User: What is the target?

Model: It is an expansin-like EG45 domain-containing protein from Euthyneura, possibly just one domain of it.

User: Here are the sequences.

Target: MFSILLDDTNVLASPPVPALAEQKCSVDSHGIRRYNGKPCASTTRYDDGHRGACGCGPANSDNPYTWNLADYVTAPNQKFFDDGGMNTWCGSNCGVCVKLTPTDQPNTHGYEVHFDLQNNKGQVSNGLGWDNPECTWERVACPSYLSSYYKQCECF

Starting minibinder, 63 residues: MRRRLRELFERNGLNPDDLEEEEDDGERIYRVEDPNGMVFYFTLDDDDDDDDDVELSSWFFVV

Backbone model:
């Protein structure tokens, strides 16, 4: 059954029921947005030709491998990259996968985790249709199609 | 297929007949390739009852 999610009060004198389909993330008492106790993430997009800090590109090159430009890859913030540690190269989460699920909201504030999403070929903005959304996230086993990439990176 | 999925397919030139369903580590994964060779892997939120507003999830590889 088709349902219309209306969030514009100047259009409707609507009941509060549509607000039950609102954002998943809620601000906790410390100002951090969370879902099921876990911090939510903000996202942005990047499109430069530089390889990331996991070494997925030829050494001393600004050119990452072609799949690093065109596939679904991310450069997370330091807190996620090294589990809060200080390594700026080969962080402990190099080579892991995260499943991102956008909420209905754009980024705002209160995020401890951030994922910068590769968009050199428009795969996020045009492909997925995402515009820097707030996301919930889950660390997951990488889908098996990624196994061919593992040998091409210095950090894993 | 829901309206948001249909719009995603049309925007990217995806053919719904090429949609494949896979299972990876107990999770159902959907796969489709666009004309330029880009492969979409995603899951659907089964708890979403809105016909036209199915939310997509996507995997991202930390690099």
């Amino acid at each position: 059954m088709f349902s219309i999610l209306l969030d514009d009060t100047n259009v409707l004198a609507s009941p509060p029921v549509p607000a039950l389909a609102e954002q998943k993330c809620s601000v906790d008492s410390h100002g951090i947005r969370r879902y099921n106790g876990k911090p939510c993430a903000s996202t942005t997009r990047y499109d430069d030709g530089h390889r990331g800090a996991c070494g997925c590109g030829p050494a001393n090159s600004d050119n990452p491998y072609t799949w690093n430009l065109a596939d679904y890859v991310t450069a997370p913030n330091q807190k996620f990259f090294d589990d809060g540690g200080m390594n700026t190269w080969c962080g402990s989460n190099c080579g892991v996968c995260v499943k991102l699920t956008p909420t209905d909201q754009p980024n705002t504030h209160g995020y401890e985790v951030h994922f910068d999403l590769q968009n050199n070929k428009g795969q996020v903005s045009n492909g997925l249709g995402w515009d820097n959304p707030e996301c919930t996230w889950e660390r997951v086993a990488c889908p098996s199609y990624l196994s061919s990439y593992y040998k091409q990176c210095e950090c894993f | 297929m829901r309206r948001r999925l249909r719009e995603l397919f049309e925007r990217n030139g995806l053919n719904p007949d090429d949609l494949e369903e896979e299972e990876d580590d107990g999770e159902r994964i959907y796969r489709v390739e666009d004309p330029n060779g880009m492969v979409f892997y995603f899951t659907l939120d089964d708890d979403d009852d809105d016909d036209d507003d199915v939310e997509l999830s996507s995997w991202f590889f930390v690099v």

Where does the binder sit?

Model: Its fourth strand makes backbone hydrogen bonds with target Y72, T74, G95, V96, V98 and L100. Its first helix lies near target G127 and L128, and its third strand reaches target Y145. All structures and binding effects discussed here are computed, not measured.

User: What happens with F to M at position 40 and Y to R at position 41?

Model: Predicted binding is unchanged. In the binder's third strand, M40 keeps the phenylalanine's contacts with target Y72 and L128 but loses G127. R41 lies against target Y145 as the tyrosine does, perhaps using its long carbon stem. The starting design remains the running best.

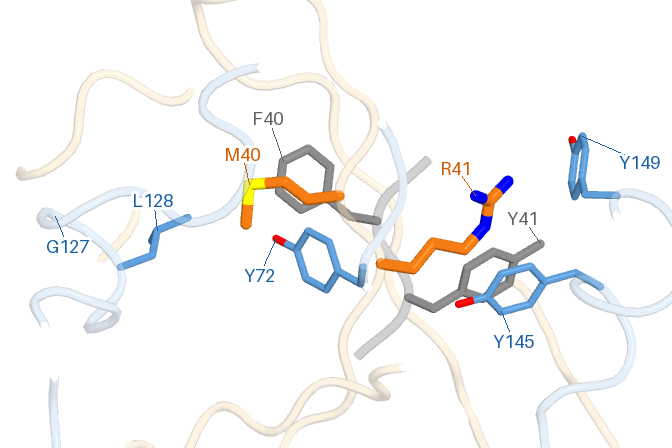
F to M at position 40 and Y to R at position 41 near target Y72, L128 and Y145, with old side chains gray, new ones orange and target residues blue. These views use one predicted model apiece and draw its polar contacts as dashes; some don't hold up in repeat predictions, and the text doesn't count them.

User: And Y to W at position 41, with D to N at position 50?

Model: The pair is predicted to be harmless, but brings no gain and is not kept. The binder's larger ring still rests on target Y145, while its loop position 50 makes no lasting contact either way.

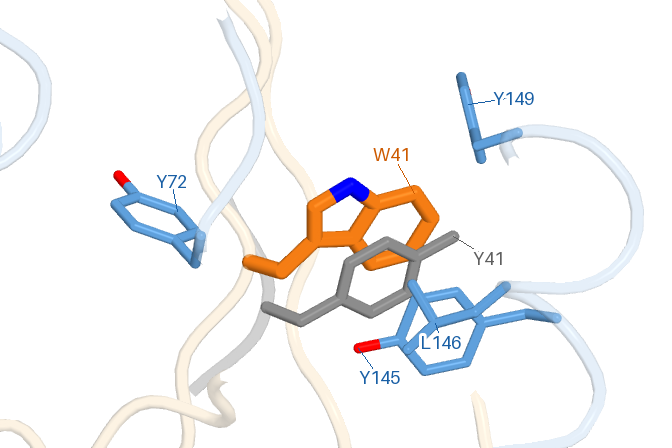
Y to W at position 41, beside target Y145, L146 and Y149.

User: How about E to I at position 27 and S to T at position 58?

Model: Again, predicted binding is unchanged. Binder I27 loses the glutamate's salt bridge with target K99, suggesting that this bridge is dispensable here. Binder T58 keeps its backbone hydrogen bond to target L100 and trades contact with L128 and W130 for Y72. The running best stays.

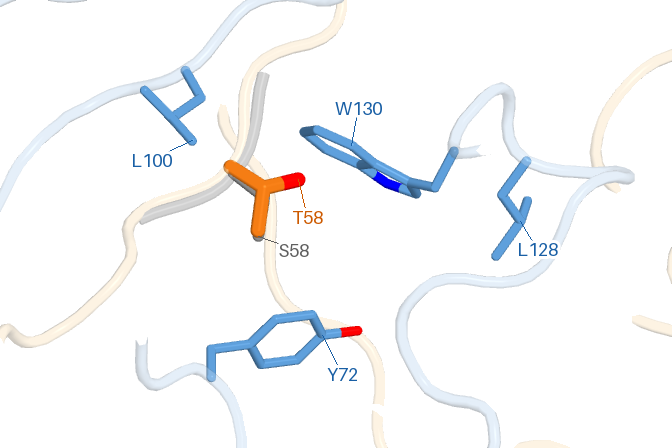
S to T at position 58, with target Y72, L100, L128 and W130.

User: Take N to K at position 36, S to F at position 58 and V to N at position 63.

Model: This candidate is superior by the score and becomes the running best. Binder F58 keeps the backbone bond to target L100 and meets Y72 and W130, where serine touches L128 and W130. A ring plausibly suits those aromatic neighbours. Binder N63 holds on to target C56, V73 and T74 but loses W67 and the backbone bond to C54. Binder position 36 stays out of contact. No mutation can be credited individually.

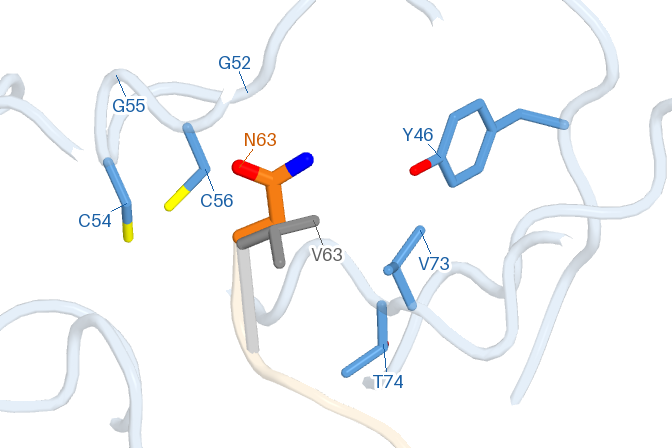
V to N at position 63, near target C54, C56, V73 and T74.

User: What about N to H at position 12, D to Y at position 24 and V to A at position 39?

Model: Predicted binding is reduced, so they are dropped. The candidate cannot be placed reliably, leaving only the old contacts to consider. Binder N12 hydrogen-bonds to target S125 and the G127 backbone, binder D24 bonds to target S144, and binder V39 only grazes target Y72. Bulkier rings might disturb either polar contact.

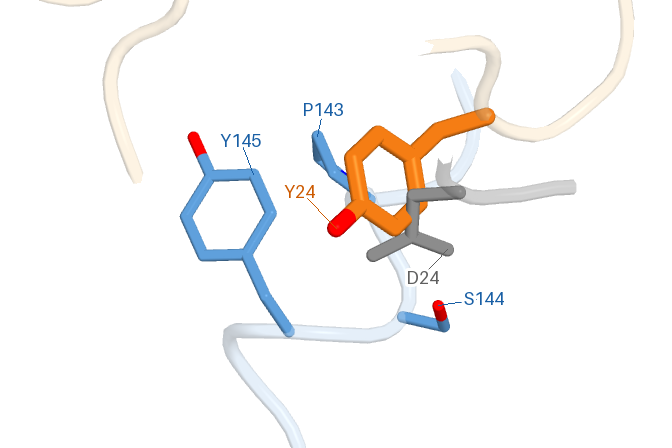
D to Y at position 24, by target P143, S144 and Y145.

User: Suppose we have D to V at position 24 and Y to I at position 41.

Model: These are predicted to be harmless, and the running best stands. Binder V24 touches target A141 in place of P143 and S144, while binder E22 takes over contact with both, possibly compensating. Binder I41 still meets target Y145, so that position seems not to need a ring.

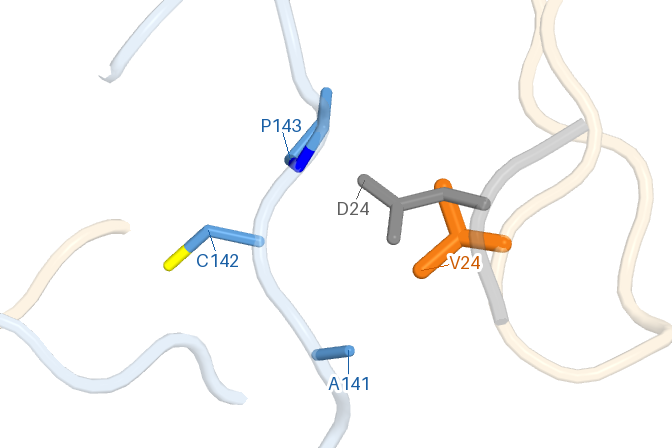
D to V at position 24, with the old binder overlaid on the new pose near target A141, C142 and P143.

User: How do E to K at position 27 and L to K at position 56 fare?

Model: They are inferior by the score and are discarded. No dependable pose emerges. The first mutation puts a positive charge where the binder has a salt bridge to target K99, and repulsion could cost more than simply losing the bridge. The second charges a hydrophobic binder position that brushes target L100, T101 and P102. Either could be responsible.

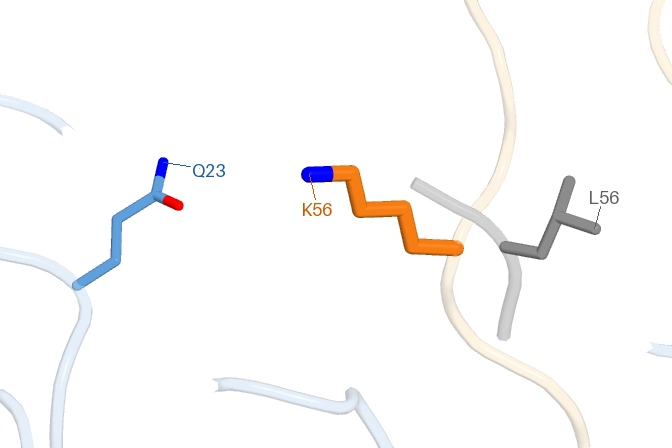
L to K at position 56, with target Q23.

User: Consider L to A at position 8, D to N at position 24 and F to L at position 60.

Model: Predicted binding is greatly reduced, and none is kept. The new arrangement is too uncertain to read. In the running best, binder L8 covers target L128, binder D24 bonds to target S144, and binder F60 nestles among target Y72, V73, T74, L100, L117, V124 and W130. Smaller side chains at 8 and 60 may leave hydrophobic surface unfilled.

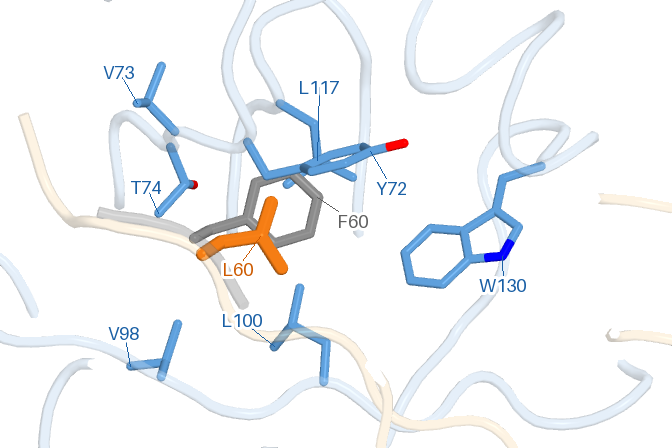
F to L at position 60, among target Y72, L100, L117 and W130.

User: And N to E at position 12, L to M at position 56 and F to Y at position 60?

Model: This combination is predicted to be harmful and is set aside. Binder E12 keeps the bond to target S125 but loses G127 and L128. Binder Y60 retains its backbone bond to target V98 yet loses V124 and W130, perhaps because a hydroxyl fits poorly in that greasy pocket. Binder M56, like leucine, hardly touches the target.

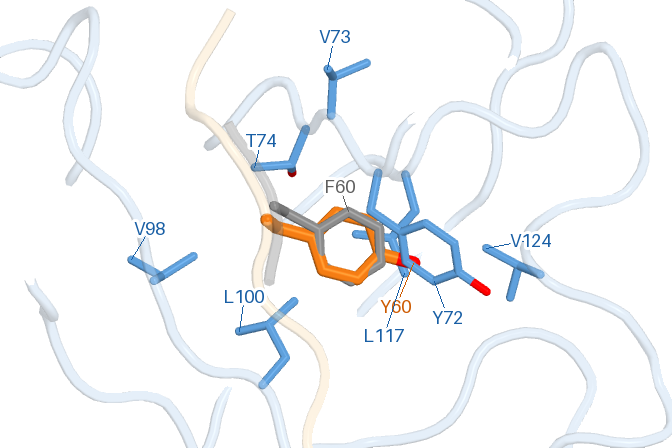
F to Y at position 60, among target Y72, V98, L100, L117 and V124.

User: What comes of L to W at position 8 and N to Y at position 12?

Model: Predicted binding is reduced, so the running best holds. In the binder's helix, W8 stays on target L128 and adds a hydrogen bond to the G127 backbone. Binder Y12 still touches target G127 but loses the asparagine's bonds to it and to S125. A small amide may fit this helix end better than a ring.

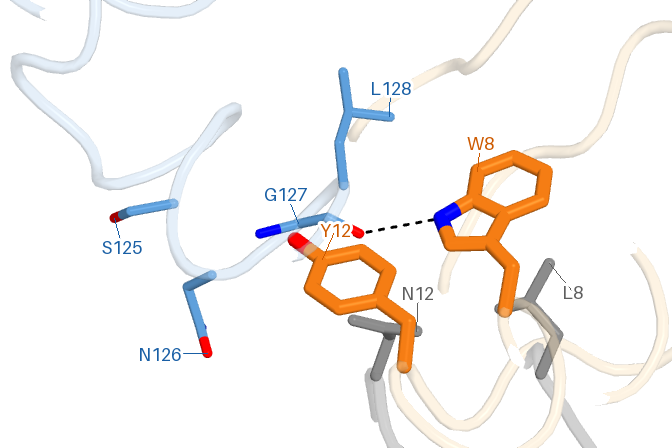
N to Y at position 12 and L to W at position 8, facing target S125, G127 and L128.

User: Now take D to R at position 24 and L to Q at position 56.

Model: By the score, this candidate is inferior, and it is not kept. Binder R24 bonds to the backbone of target C142, giving up P143 and S144. Binder Q56 remains at the fringe of the interface. Since valine at 24 also gives up those contacts in a harmless pair, their loss is an incomplete explanation.

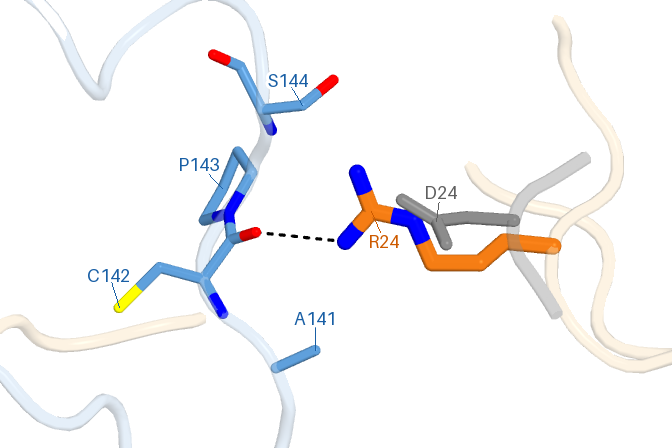
D to R at position 24, with the old binder overlaid on the new pose near target C142, P143 and S144.

User: What about L to I at position 44 and F to L at position 61?

Model: Predicted binding is improved, making this the running best. Binder position 44 has no lasting target contact before or after. Binder L61 keeps the backbone bonds to target Y72 and T74 and still touches G95 and C97, but loses C56, W67, C142, Y150 and F156. Those losses do not explain a gain, though a smaller side chain might let the strand settle more comfortably.

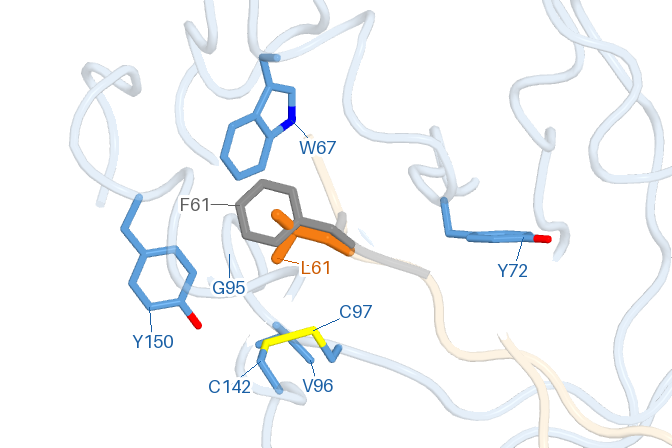
F to L at position 61, near target W67, G95, C97 and Y150.

User: And D to Y at position 25, K to P at position 36 and L to F at position 61?

Model: They are predicted to be very harmful and are dropped. Binder F61 regains the wider pocket, including target W67, Y150 and F156, while binder V62 shifts from target N93 and C94 to V96. Binder Y25 lies on target A141 and C142, where aspartate only skims A141. Binder P36 makes no contact but could strain its loop. Extra contact evidently need not help.

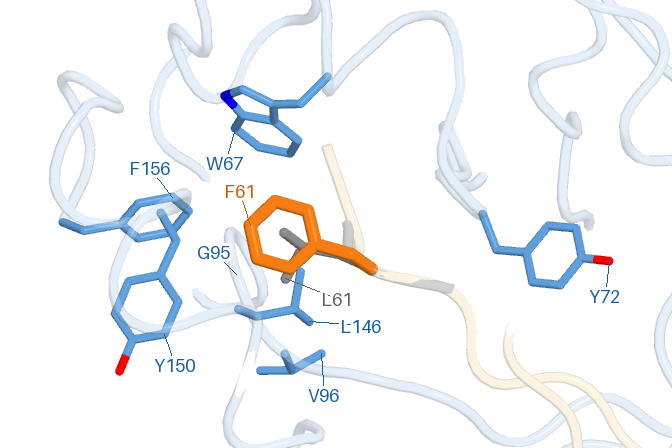
L to F at position 61, with target W67, L146, Y150 and F156.

User: How about T to Y at position 43 and L to I at position 56?

Model: Predicted binding is sharply reduced, and the running best stays. Binder Y43 presses on target K99, which threonine scarcely reaches, while binder I56 remains peripheral. Elsewhere, binder N12 loses target L128 and binder I29 loses target Y145. Crowding is possible, but the contacts do not account for so large a drop.

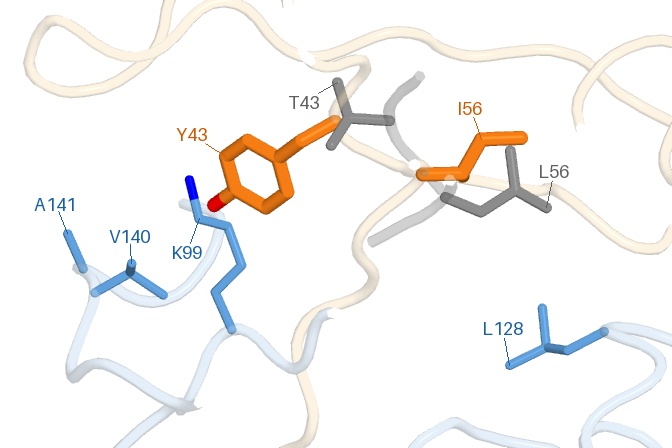
L to I at position 56 and T to Y at position 43, with target K99, L128 and V140.

User: What happens with I to V at position 29, S to A at position 57 and L to F at position 61?

Model: The candidate is inferior by the score and is left behind. Binder V29 largely withdraws from target Y145, and binder A57 cannot make the serine's hydrogen bond to target T101. Binder F61 again reaches target Y150 and F156. Both returns to phenylalanine fare worse, consistent with a preference for leucine, though neither isolates it.

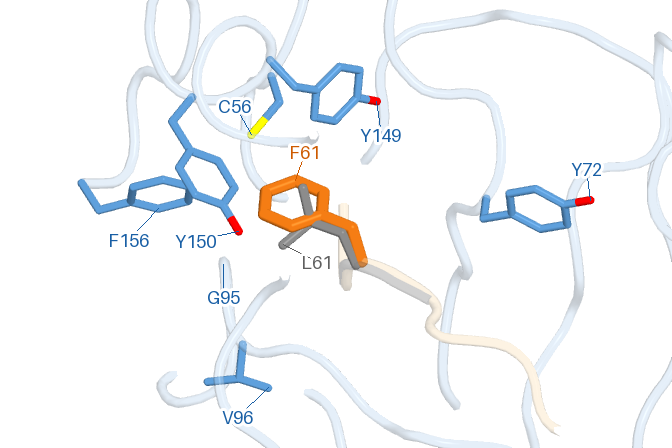
L to F at position 61, near target C56, G95, Y150 and F156.

User: Consider R to P at position 2 and M to I at position 38.

Model: Predicted binding is greatly improved, and this becomes the running best. Binder position 2 stays off the target. Binder I38 touches only target K121, whereas methionine also meets D71 and Q123. Binder R4 gains a salt bridge with target D104 but also nears the like-charged K24. The contacts leave the size of the gain unexplained. Proline may help start the binder's helix, and branched isoleucine may steady its strand.

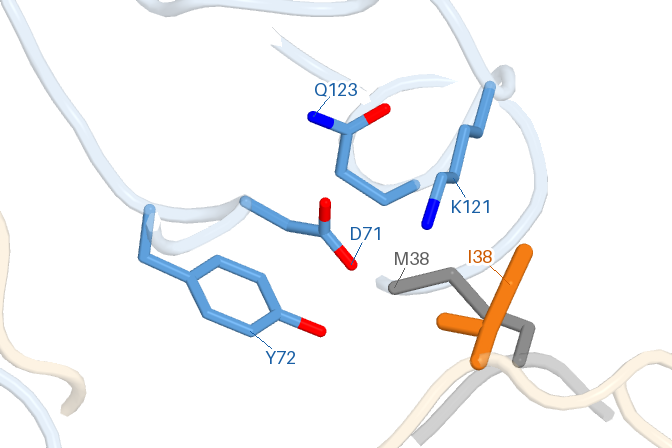
M to I at position 38, by target D71, K121 and Q123.

User: And D to G at position 24, E to D at position 55 and W to F at position 59?

Model: Together they are predicted to be helpful and are carried forward. Binder G24 gives up target P143 and S144, and binder D55 stays against target T101. Binder F59 keeps target K99 and P143 and adds V140, so the smaller ring may fit more snugly. Binder D49 also gains a hydrogen bond to target Y35. Each mutation's share is unknown.

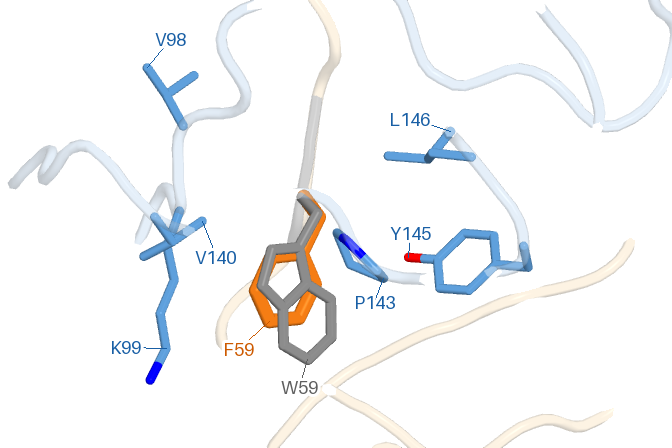
W to F at position 59, against target K99, V140 and P143.

User: Which design is best overall?

Model: That candidate, which is far superior to the start by the score and has a confidently predicted interface.

Its sequence is: MPRRLRELFERNGLNPDDLEEEEGDGERIYRVEDPKGIVFYFTIDDDDDDDDDVDLSFFFLVN

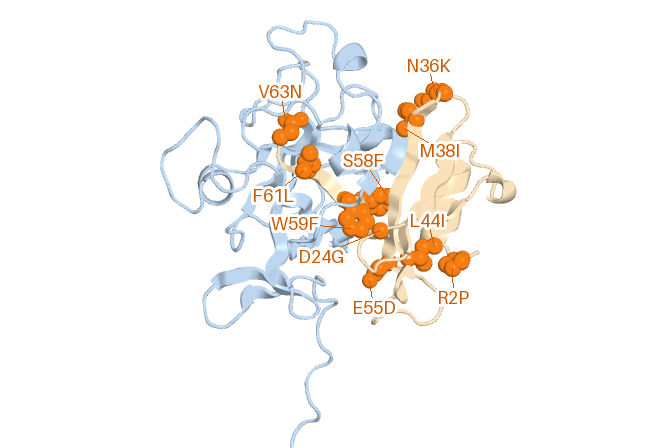
The whole final complex, with the target pale blue, the binder pale orange and side chains that differ from the start as orange spheres.

User: What does this target want from a binder?

Model: The predictions favor a binder strand whose positions 58 and 60 to 63 make backbone bonds with target L100, V98, Y72, T74, G95, V96 and C54. Along it, they favor phenylalanine at 58 and 60 by target W130, phenylalanine at 59 by target V140 and P143, and the smaller leucine at 61. The best design also has proline at 2 and isoleucine at 38, and retains leucine at 8, asparagine at 12 to bond with target G127, and serine at 57 to bond with target T101. Binder position 41 accepts varied side chains against target Y145.

The predictions disfavor candidates that replace binder N12, L56 or F60, restore phenylalanine at 61, or put lysine at 27 or tyrosine at 43 near target K99. Because the mutations come in groups, these preferences remain inferences.